# Minibinder variants against a Lar family restriction alleviation protein

The target was a Lar family restriction alleviation protein from Gammaproteobacteria.

Target sequence: MTNPICPYCESTSELVKGSVIYPKRPDLADLDMYQCAPCSAYVGCHEGTLKPLGRLANAELRQWKMNVHKVFDPLWRSGAMKRGDAYKALAEEMGIERKDCHVGMFSVDQCKQAYAICKKGALIGALVNNMKSKAVAV

Starting binder sequence: SKKTRKELYLDEIEKIYTKQVFKLLDLRTALIKAGDGGKESDDWSPANQKKADKIIKKKMKKLMKLTEMAFAAAIKGDDKLTERLIKLIEAQN

Computed backbone of the complex, before any changes:
């Protein structure tokens, strides 16, 4: 098994401990992570394994994933929508299949698209339609 | 063409519900920030987020139930109940 390839420079990543990436986080120090230091890119491993969670993410992609979570997660964490319904609605607005709608796997461009969709309130329309449908059924 | 009374009520209920949802999302942010000493969202503790979410979920459940009742009243043509429920929704949060 070879270490994952950095998608930014195509070099083979290095397996490092979390203390290399997060030197001020002793709670993360023993994590296994794949790093491409020149690109400032990394990814963690599945719990209890050395299998990477996905492709290495640089600082820009990590920031955009956080931006999306910041505007998207409250819709289902608040209880306004069920989590599954929120992801289904986001996938529909993005024009992708539900199975592919995972923020952790988004590119920067997909993150920007999802962010704009959430900021303009497009998913609230799906919520209202669902409530209207329930009202007709009663 | 001119909207019916029923269509006007459905539009009004959607408008006030949407406004109230955004108010609750803003309140969620304010509750988390108060617990985290004004930090931005990337530094928010999971515990404080869970605490805020518990409060907001309860308020959201009440708002959604009132709104479902308002839509049902409007669809049935019960204008008096519809008006009362719109006022109750507007009074939330």
């Amino acid at each position: 098994m070879t270490n994952p390839i950095c998608p930014y420079c195509e070099s083979t990543s290095e397996l490092v401990k979390g203390s290399v990436i997060y030197p001020k986080r002793p709670d993360l120090a023993d994590l296994d992570m794949y790093q491409c230091a020149p690109c400032s890119a990394y990814v963690g491993c599945h719990e209890g394994t050395l299998k990477p969670l996905g492709r290495l993410a640089n600082a820009e992609l990590r920031q955009w994933k956080m931006n999306v979570h910041k505007v998207f997660d409250p819709l289902w964490r608040s209880g306004a929508m069920k989590r599954g319904d929120a992801y289904k609605a986001l996938a529909e607005e993005m024009g992708i299949e539900r199975k592919d709608c995972h923020v952790g796997m988004f590119s920067v461009d997909q993150c920007k698209q999802a962010y704009a969709i959430c900021k303009k309130g497009a998913l609230i329309g799906a919520l209202v339609n669902n409530m209207k449908s329930k009202a007709v059924a009663v | 063409s001119k909207k019916t009374r029923k269509e006007l009520y459905l539009d009004e209920i959607e408008k006030i519900y949407t406004k109230q949802v955004f108010k609750l999302l803003d309140l969620r942010t304010a509750l988390i920030k108060a617990g985290d000493g004004g930090k931005e969202s990337d530094d928010w503790s999971p515990a404080n987020q869970k605490k805020a979410d518990k409060i907001i979920k309860k308020k959201m459940k009440k708002l959604m139930k009132l709104t479902e009742m308002a839509f049902a009243a409007a669809i049935k043509g019960d204008d008096k109940l519809t008006e009362r429920l719109i006022k109750l929704i507007e009074a939330q949060n």

Nothing here was measured; every structure and every effect on binding is a computed prediction.

## Around target Arg77 and Ser78

The first variant made two replacements in the binder, p.Arg28Lys and p.Asp53Glu. Arg28, in the first helix, lay against target Pro74 and near the like charge of target Arg77, while Asp53, in the second helix, rested on that arginine. The pair tended to worsen predicted binding, so the starting design remained the current lead. Both new side chains only grazed Arg77, and position 28 lost Pro74. Keeping the charges was apparently not enough when packing was lost.

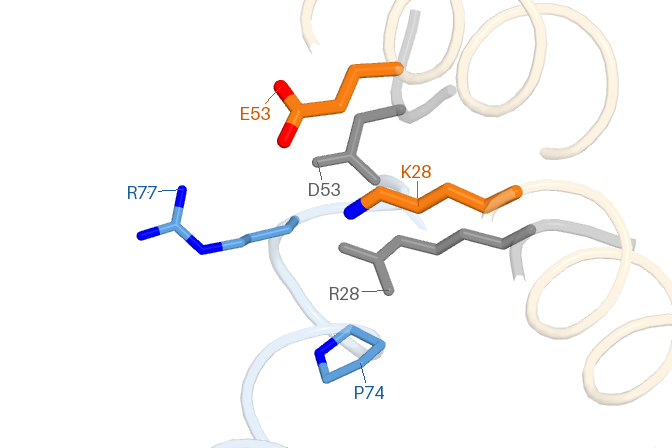
Replacements p.Arg28Lys and p.Asp53Glu by target Pro74 and Arg77, with old side chains gray, new ones orange and target residues blue. Throughout, dashed lines are the polar contacts of just the one model drawn; the discussion ignores those that don't recur across predictions.

Next, p.Asp53Ile was combined with p.Met64Ile. Asp53 had touched target Arg77, and Met64, farther along the second helix, had touched target Ala80 and Met131. Our calculations indicated that this variant disfavored complex formation. Ile64 kept both partners, but Ile53 scarcely reached Arg77. Removing an acid beside an arginine was a plausible cost, although neither replacement was tested alone.

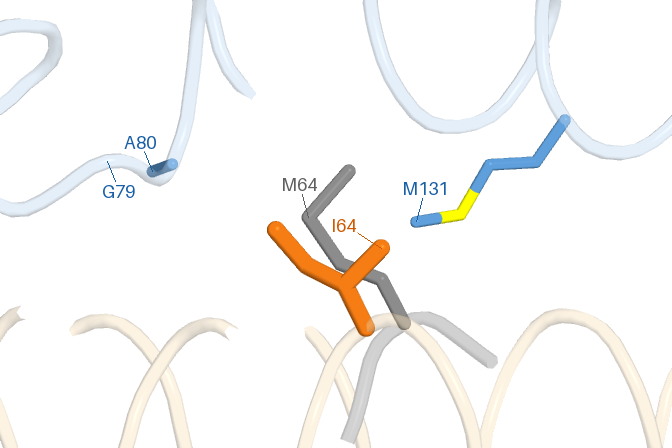
Replacement p.Met64Ile with target Gly79, Ala80 and Met131.

Also in the second helix, p.Lys57His and p.Ala72Met changed a lysine resting on target Ser78 and an alanine just within reach of target Ala135. Against the current lead, predicted binding was about a tie. His57 hydrogen-bonded to the target backbone at Arg77 and Gly79, and Met72 met target Ala135 and Val138, while binder Met64 left target Ala80. The added contacts brought no evident net gain, and neither replacement was kept.

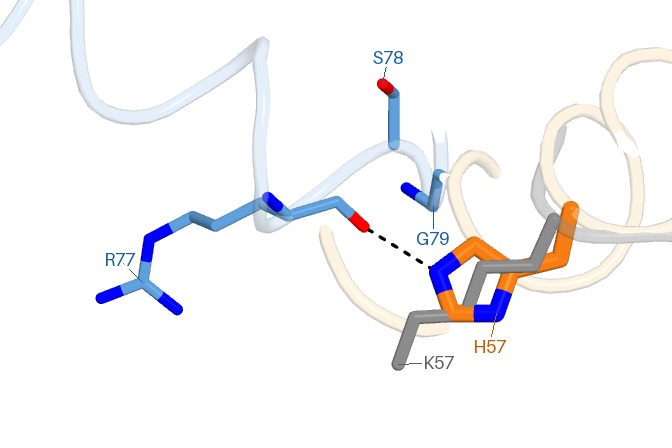
Replacement p.Lys57His with target Arg77, Ser78 and Gly79.

The single replacement p.Lys57Trp put a bulky ring where lysine had met target Ser78. Per the model, it probably left recognition of the target intact. Trp57 only skimmed target Ser78 and Gly79, suggesting that the lysine's packing contributed little. The current lead stood.

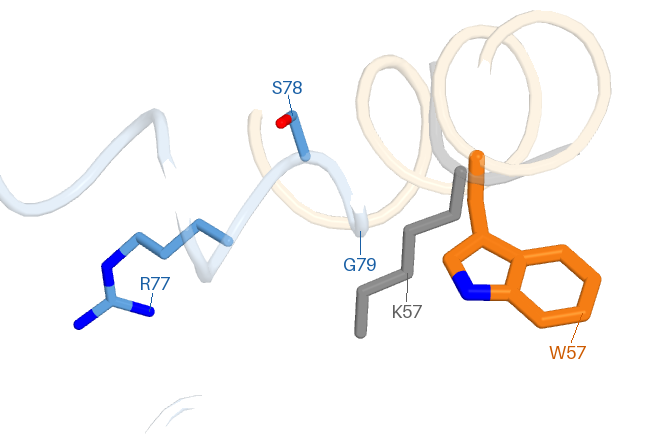
Replacement p.Lys57Trp beside target Arg77, Ser78 and Gly79.

The pair p.Asp53Glu and p.Lys57Val altered the residues lying on target Arg77 and Ser78, respectively. Where these replacements were made, predicted affinity was preserved, and the current lead stayed. Val57 still touched Ser78, and this time Glu53 both packed and formed a salt bridge with Arg77. Glutamate could thus be tolerated here, which cast suspicion on p.Arg28Lys in the first variant.

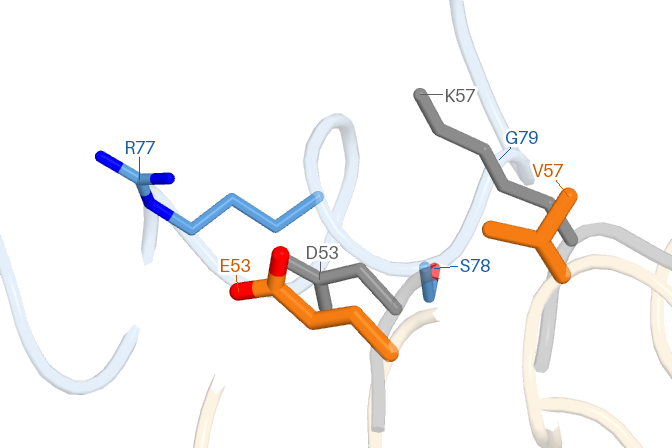
Replacements p.Lys57Val and p.Asp53Glu with target Arg77, Ser78 and Gly79.

In the first helix, p.Ile16Leu changed a residue with no consistent target contact. Once it was made, the modelled interaction was much as in the current lead. Leu16 found no partner either, so the exchange of similar hydrophobic side chains probably mattered little to the interface. It was not retained.

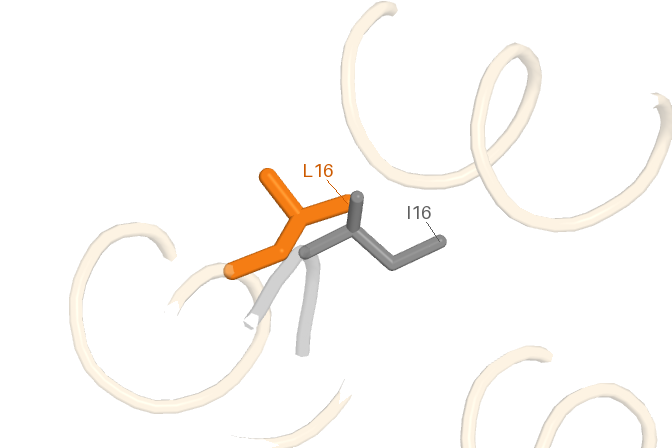
Replacement p.Ile16Leu, with no target residue near enough to draw.

With p.Arg28Leu, the binder gave up the arginine that lay on target Pro74 close to target Arg77. This replacement tended to worsen predicted binding and was dropped. Leu28 still touched Pro74, the like-charge pairing disappeared, and binder Asp53 gained a salt bridge to Arg77, so the contacts did not explain the result. Removing an apparent repulsion did not guarantee a better design.

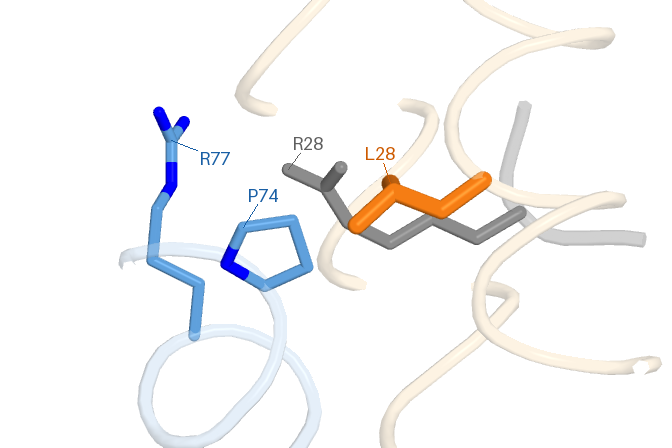
Replacement p.Arg28Leu with target Pro74 and Arg77.

## Along the target helix bearing Met131

The replacement p.Phe71Ile removed a ring in the binder's second helix that contacted target Val128, Met131 and Lys132. Our calculations indicated that it favored complex formation, and the variant became the current lead. Ile71 kept Met131 and Lys132 but not Val128. Binder Tyr17 gained target Ile124 and binder Asp42 gained target Met66, while binder Glu68 lost its salt bridge to target Lys134 and binder Ile75 left target Val136. The smaller, branched side chain may have let the helices settle more comfortably against the target.

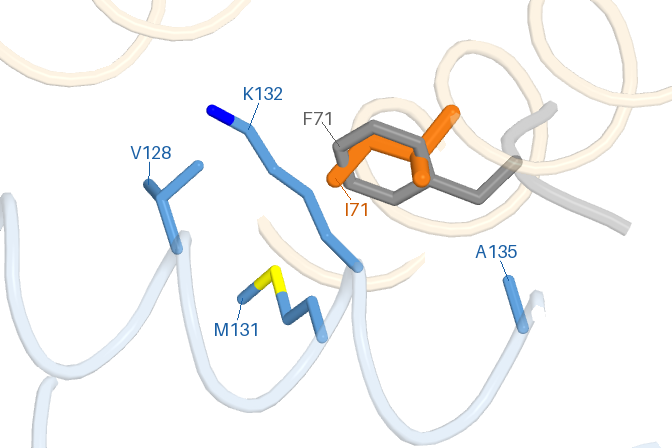
Replacement p.Phe71Ile with target Val128, Met131, Lys132 and Ala135.

On that background, p.Tyr17Phe took the hydroxyl from a first-helix ring nestled among target Ile124, Leu127, Val128 and Met131. The computed comparison with the current lead was roughly even, and tyrosine stayed. Phe17 retained all four hydrophobic partners, implying that the ring did most of the work.

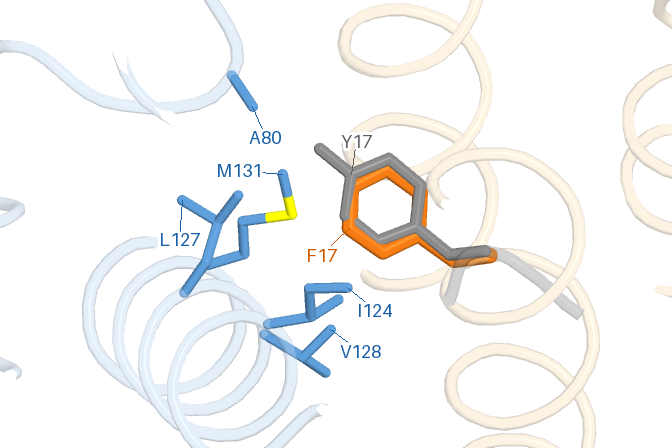
Replacement p.Tyr17Phe among target Ile124, Leu127, Val128 and Met131.

In the second helix, p.Met60Leu and p.Glu68Val changed residues touching target Ala80 and Met131, respectively. Per the model, they probably impaired recognition. Both contacts survived and Leu60 added target Ser78, but binder Asp53 and Ile56 came away from target Arg77 and Ser78. The branched side chains may have disturbed the seating of this helix, though the cost could not be assigned to either.

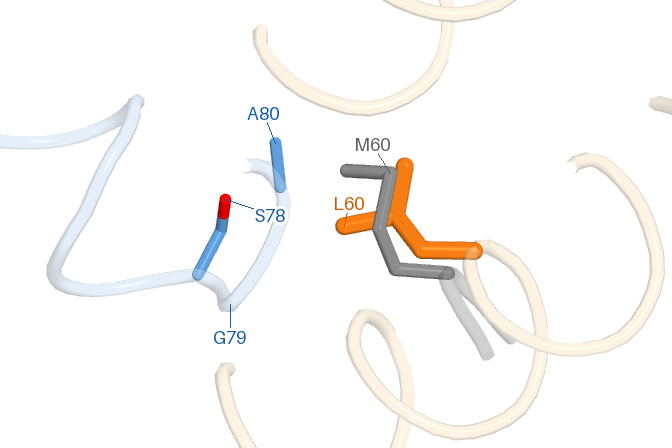
Replacement p.Met60Leu with target Ser78, Gly79 and Ala80.

Another variant joined p.Lys57Asn to p.Glu68Asp. In the current lead, Lys57 only brushed target Arg77, Ser78 and Gly79, while Glu68 leaned on target Met131. With both replacements, predicted affinity slipped. Asn57 hydrogen-bonded to the target backbone at Arg77 and Ser78, but the shorter Asp68 hardly reached Met131, and binder Tyr17 lost that methionine too. Poorer coverage of Met131 may have contributed, as may the asparagine.

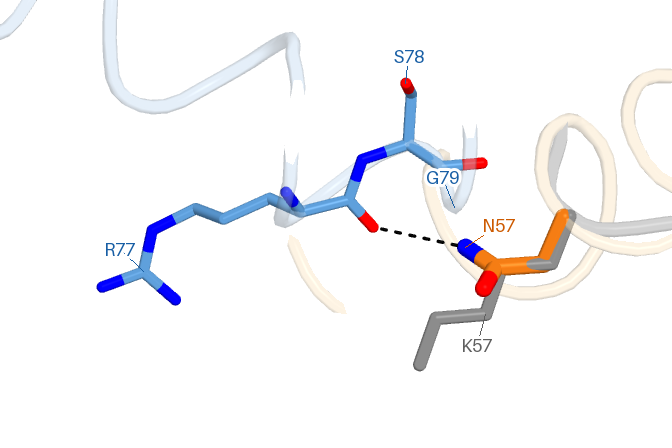
Replacement p.Lys57Asn with target Arg77, Ser78 and Gly79.

## The binder's first helix and connecting loop

The replacements p.Leu25Ile and p.Asp43Ile changed a first-helix leucine lying on target Pro74 and a loop aspartate without a lasting partner. Once they were made, the predicted interaction was strengthened, and both joined Ile71 in the current lead. Ile25 touched target Val71 as well as Pro74, and Ile43 settled on target Tyr22 and Met33. Binder Asp36 also gained a salt bridge to target Arg25, and binder Phe22 reached target Lys119, though some contacts elsewhere lapsed. Burying more hydrophobic surface was the likely benefit, with each replacement's share unknown.

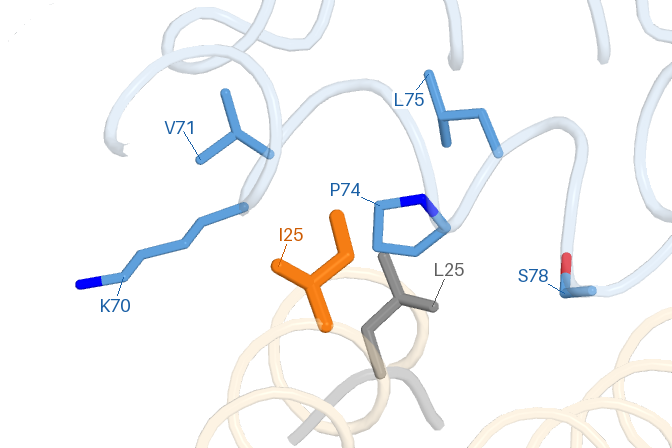
Replacement p.Leu25Ile with target Lys70, Val71, Pro74, Leu75 and Ser78.

Then came p.Asp36Gln with p.Ile75Val. Asp36, in the first helix, had held target Arg25 through packing, a salt bridge and a backbone hydrogen bond, while sitting near the like charge of target Asp27. Ile75, in the second helix, had touched target Ala135. The pair tended to leave predicted binding alone and was not adopted. Gln36 kept only the packing against Arg25, and Val75 made marginal contact with Ala135. Relief from Asp27 may have offset the lost attractions.

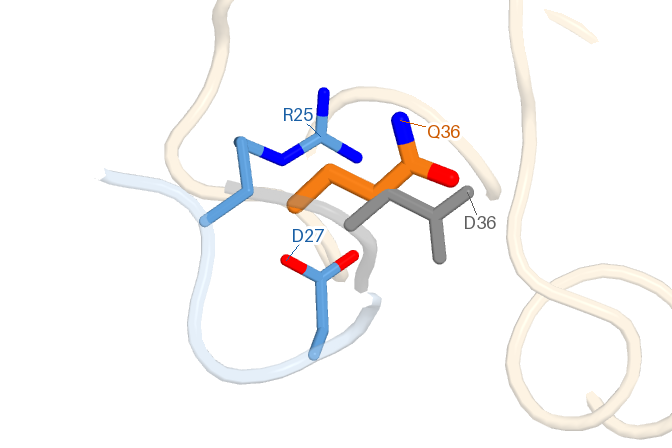
Replacement p.Asp36Gln with target Arg25 and Asp27.

At the same position, p.Asp36Ser exchanged the partner of target Arg25 for a small polar residue. Our calculations indicated that this disfavored complex formation. Ser36 had no stable target contact, and binder Phe22, Arg28 and Asp42 lost their links to target Lys119, Pro74 and Tyr22, respectively. Taken with the glutamine variant, this suggested that reaching Arg25 mattered more than carrying a negative charge.

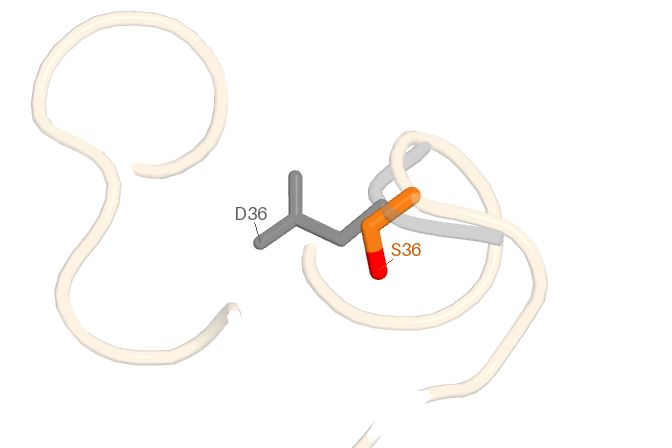
Replacement p.Asp36Ser, with the old binder laid onto the new pose and no target residue near enough to draw.

Earlier in the first helix, p.Phe22Asn replaced a ring spanning target Lys119, Gly121 and Ile124. In predicted binding, the advantage went to the current lead. Asn22 retained only a glancing contact with Ile124, and binder Met64 lost target Leu127. A short polar amide probably could not cover the surface that the ring had buried.

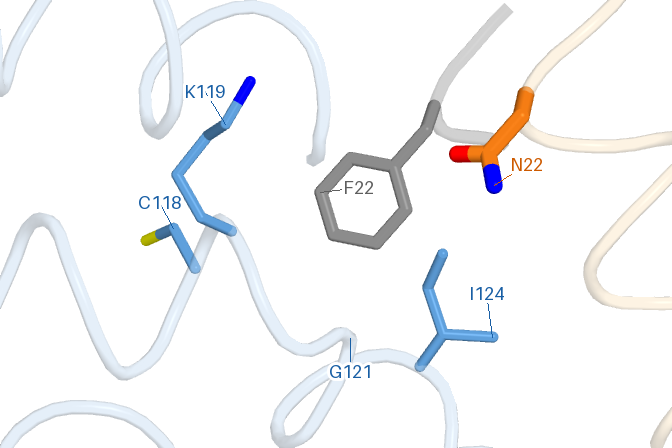
Replacement p.Phe22Asn with target Cys118, Lys119, Gly121 and Ile124.

## The target-facing sides of both helices

The replacement p.Glu68Leu put a hydrophobic side chain where glutamate had leaned on target Met131. Per the model, it probably impaired recognition. Leu68 touched both Met131 and target Ala135, although binder Met64 again lost target Leu127. The local contacts offered no clear reason, since the glutamate's salt bridge was already absent from the current lead.

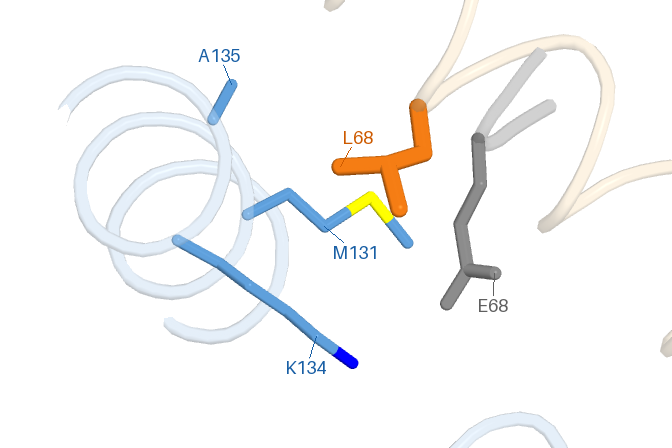
Replacement p.Glu68Leu with target Met131, Lys134 and Ala135.

The pair p.Phe22Leu and p.Asp53Ser altered both helices. Phe22 had covered target Lys119, Gly121 and Ile124, and Asp53 by now formed a salt bridge with target Arg77. Where both replacements were made, computed affinity fell. Leu22 held only Ile124, and Ser53 lost the salt bridge and nearly all contact with Arg77. Either loss could have been responsible, and both resembled earlier results at these positions.

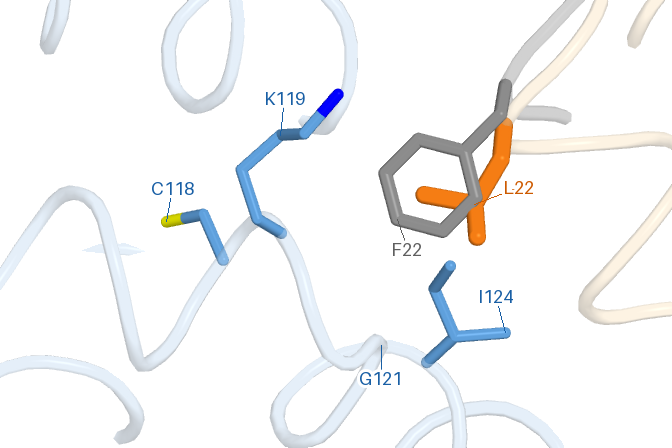
Replacement p.Phe22Leu with target Cys118, Lys119, Gly121 and Ile124.

With p.Asp53Glu and p.Lys57Gly, the acid paired with target Arg77 grew longer, and the side chain on target Ser78 was removed. The predicted interaction was preserved, leaving the current lead in place. Glu53 lay against Arg77 without a salt bridge, and Gly57 hardly met Ser78. Binder Ile43 gained target Leu28, while binder Asp36 lost its packing, but not its salt bridge, with target Arg25. Again, the lysine seemed dispensable and glutamate acceptable.

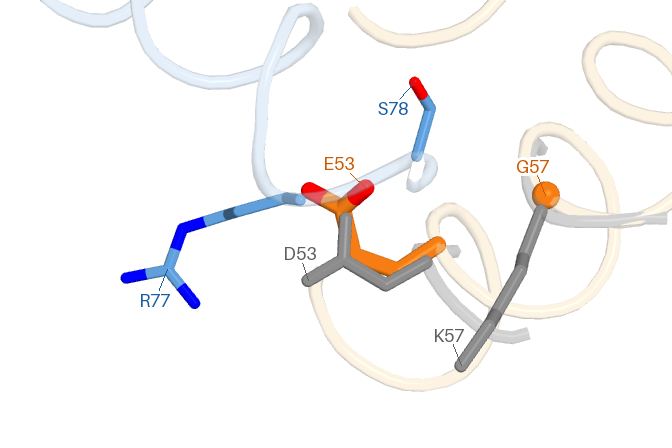
Replacements p.Asp53Glu and p.Lys57Gly with target Arg77 and Ser78.

On its own, p.Lys57Asn changed the same lysine resting on target Ser78. It tended to worsen predicted binding. Asn57 hydrogen-bonded to the backbone of target Gly79, but binder Asp36 lost both its packing and its salt bridge with target Arg25. Since other residues had been tolerated here, asparagine may have encouraged a shift that cost distant contacts, as in its earlier appearance.

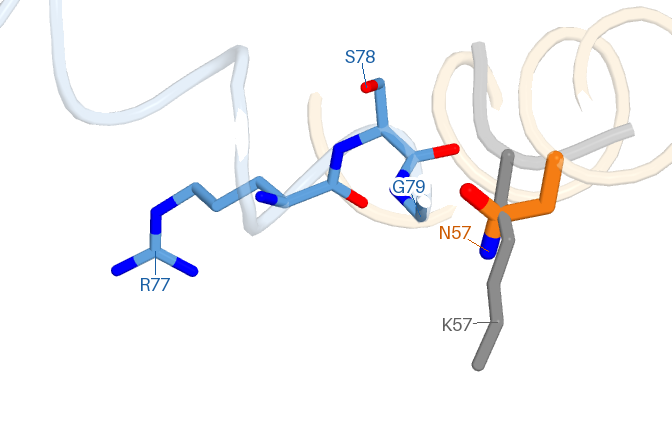
Replacement p.Lys57Asn beside target Arg77, Ser78 and Gly79.

## The whole interface

The best design carried p.Leu25Ile, p.Asp43Ile and p.Phe71Ile. It ranked far above the start in predicted binding, and its interface was modelled with confidence.

Final binder sequence: SKKTRKELYLDEIEKIYTKQVFKLIDLRTALIKAGDGGKESDIWSPANQKKADKIIKKKMKKLMKLTEMAIAAAIKGDDKLTERLIKLIEAQN

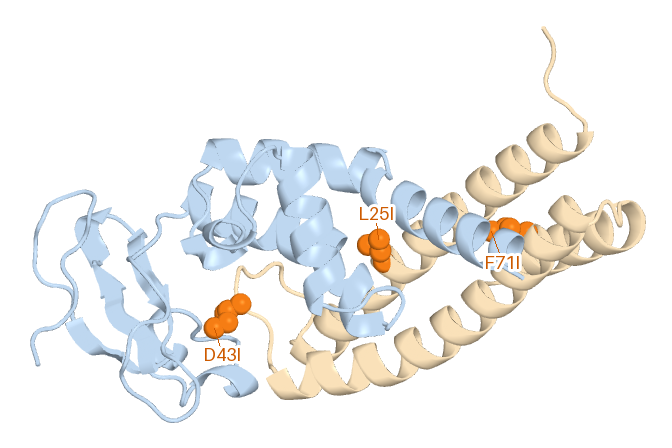
The final complex, with the target pale blue, the binder pale orange and side chains that differ from the start as orange spheres.

The predictions favored well-fitted hydrophobic side chains at several sites. Along the target surface from Lys119 to Lys132, this meant either tyrosine or phenylalanine at binder position 17, phenylalanine at 22, and isoleucine over phenylalanine at 71. Isoleucines at binder positions 25 and 43, favored as a pair, covered target Val71 and Pro74 and target Tyr22 and Met33. Binder Met60 and Met64 lay over target Ala80, though neither was varied alone.

Among polar binder residues, the predictions favored arginine at 28, a side chain able to reach target Arg25 at 36, and glutamate at 68. Paired replacements also pointed to an acid at 53, facing target Arg77. Position 57 accepted very different side chains, with asparagine the exception. The predictions argued against shrinking positions 22 and 36, and against trading Arg28 or Glu68 for leucine, even where the new contacts looked attractive.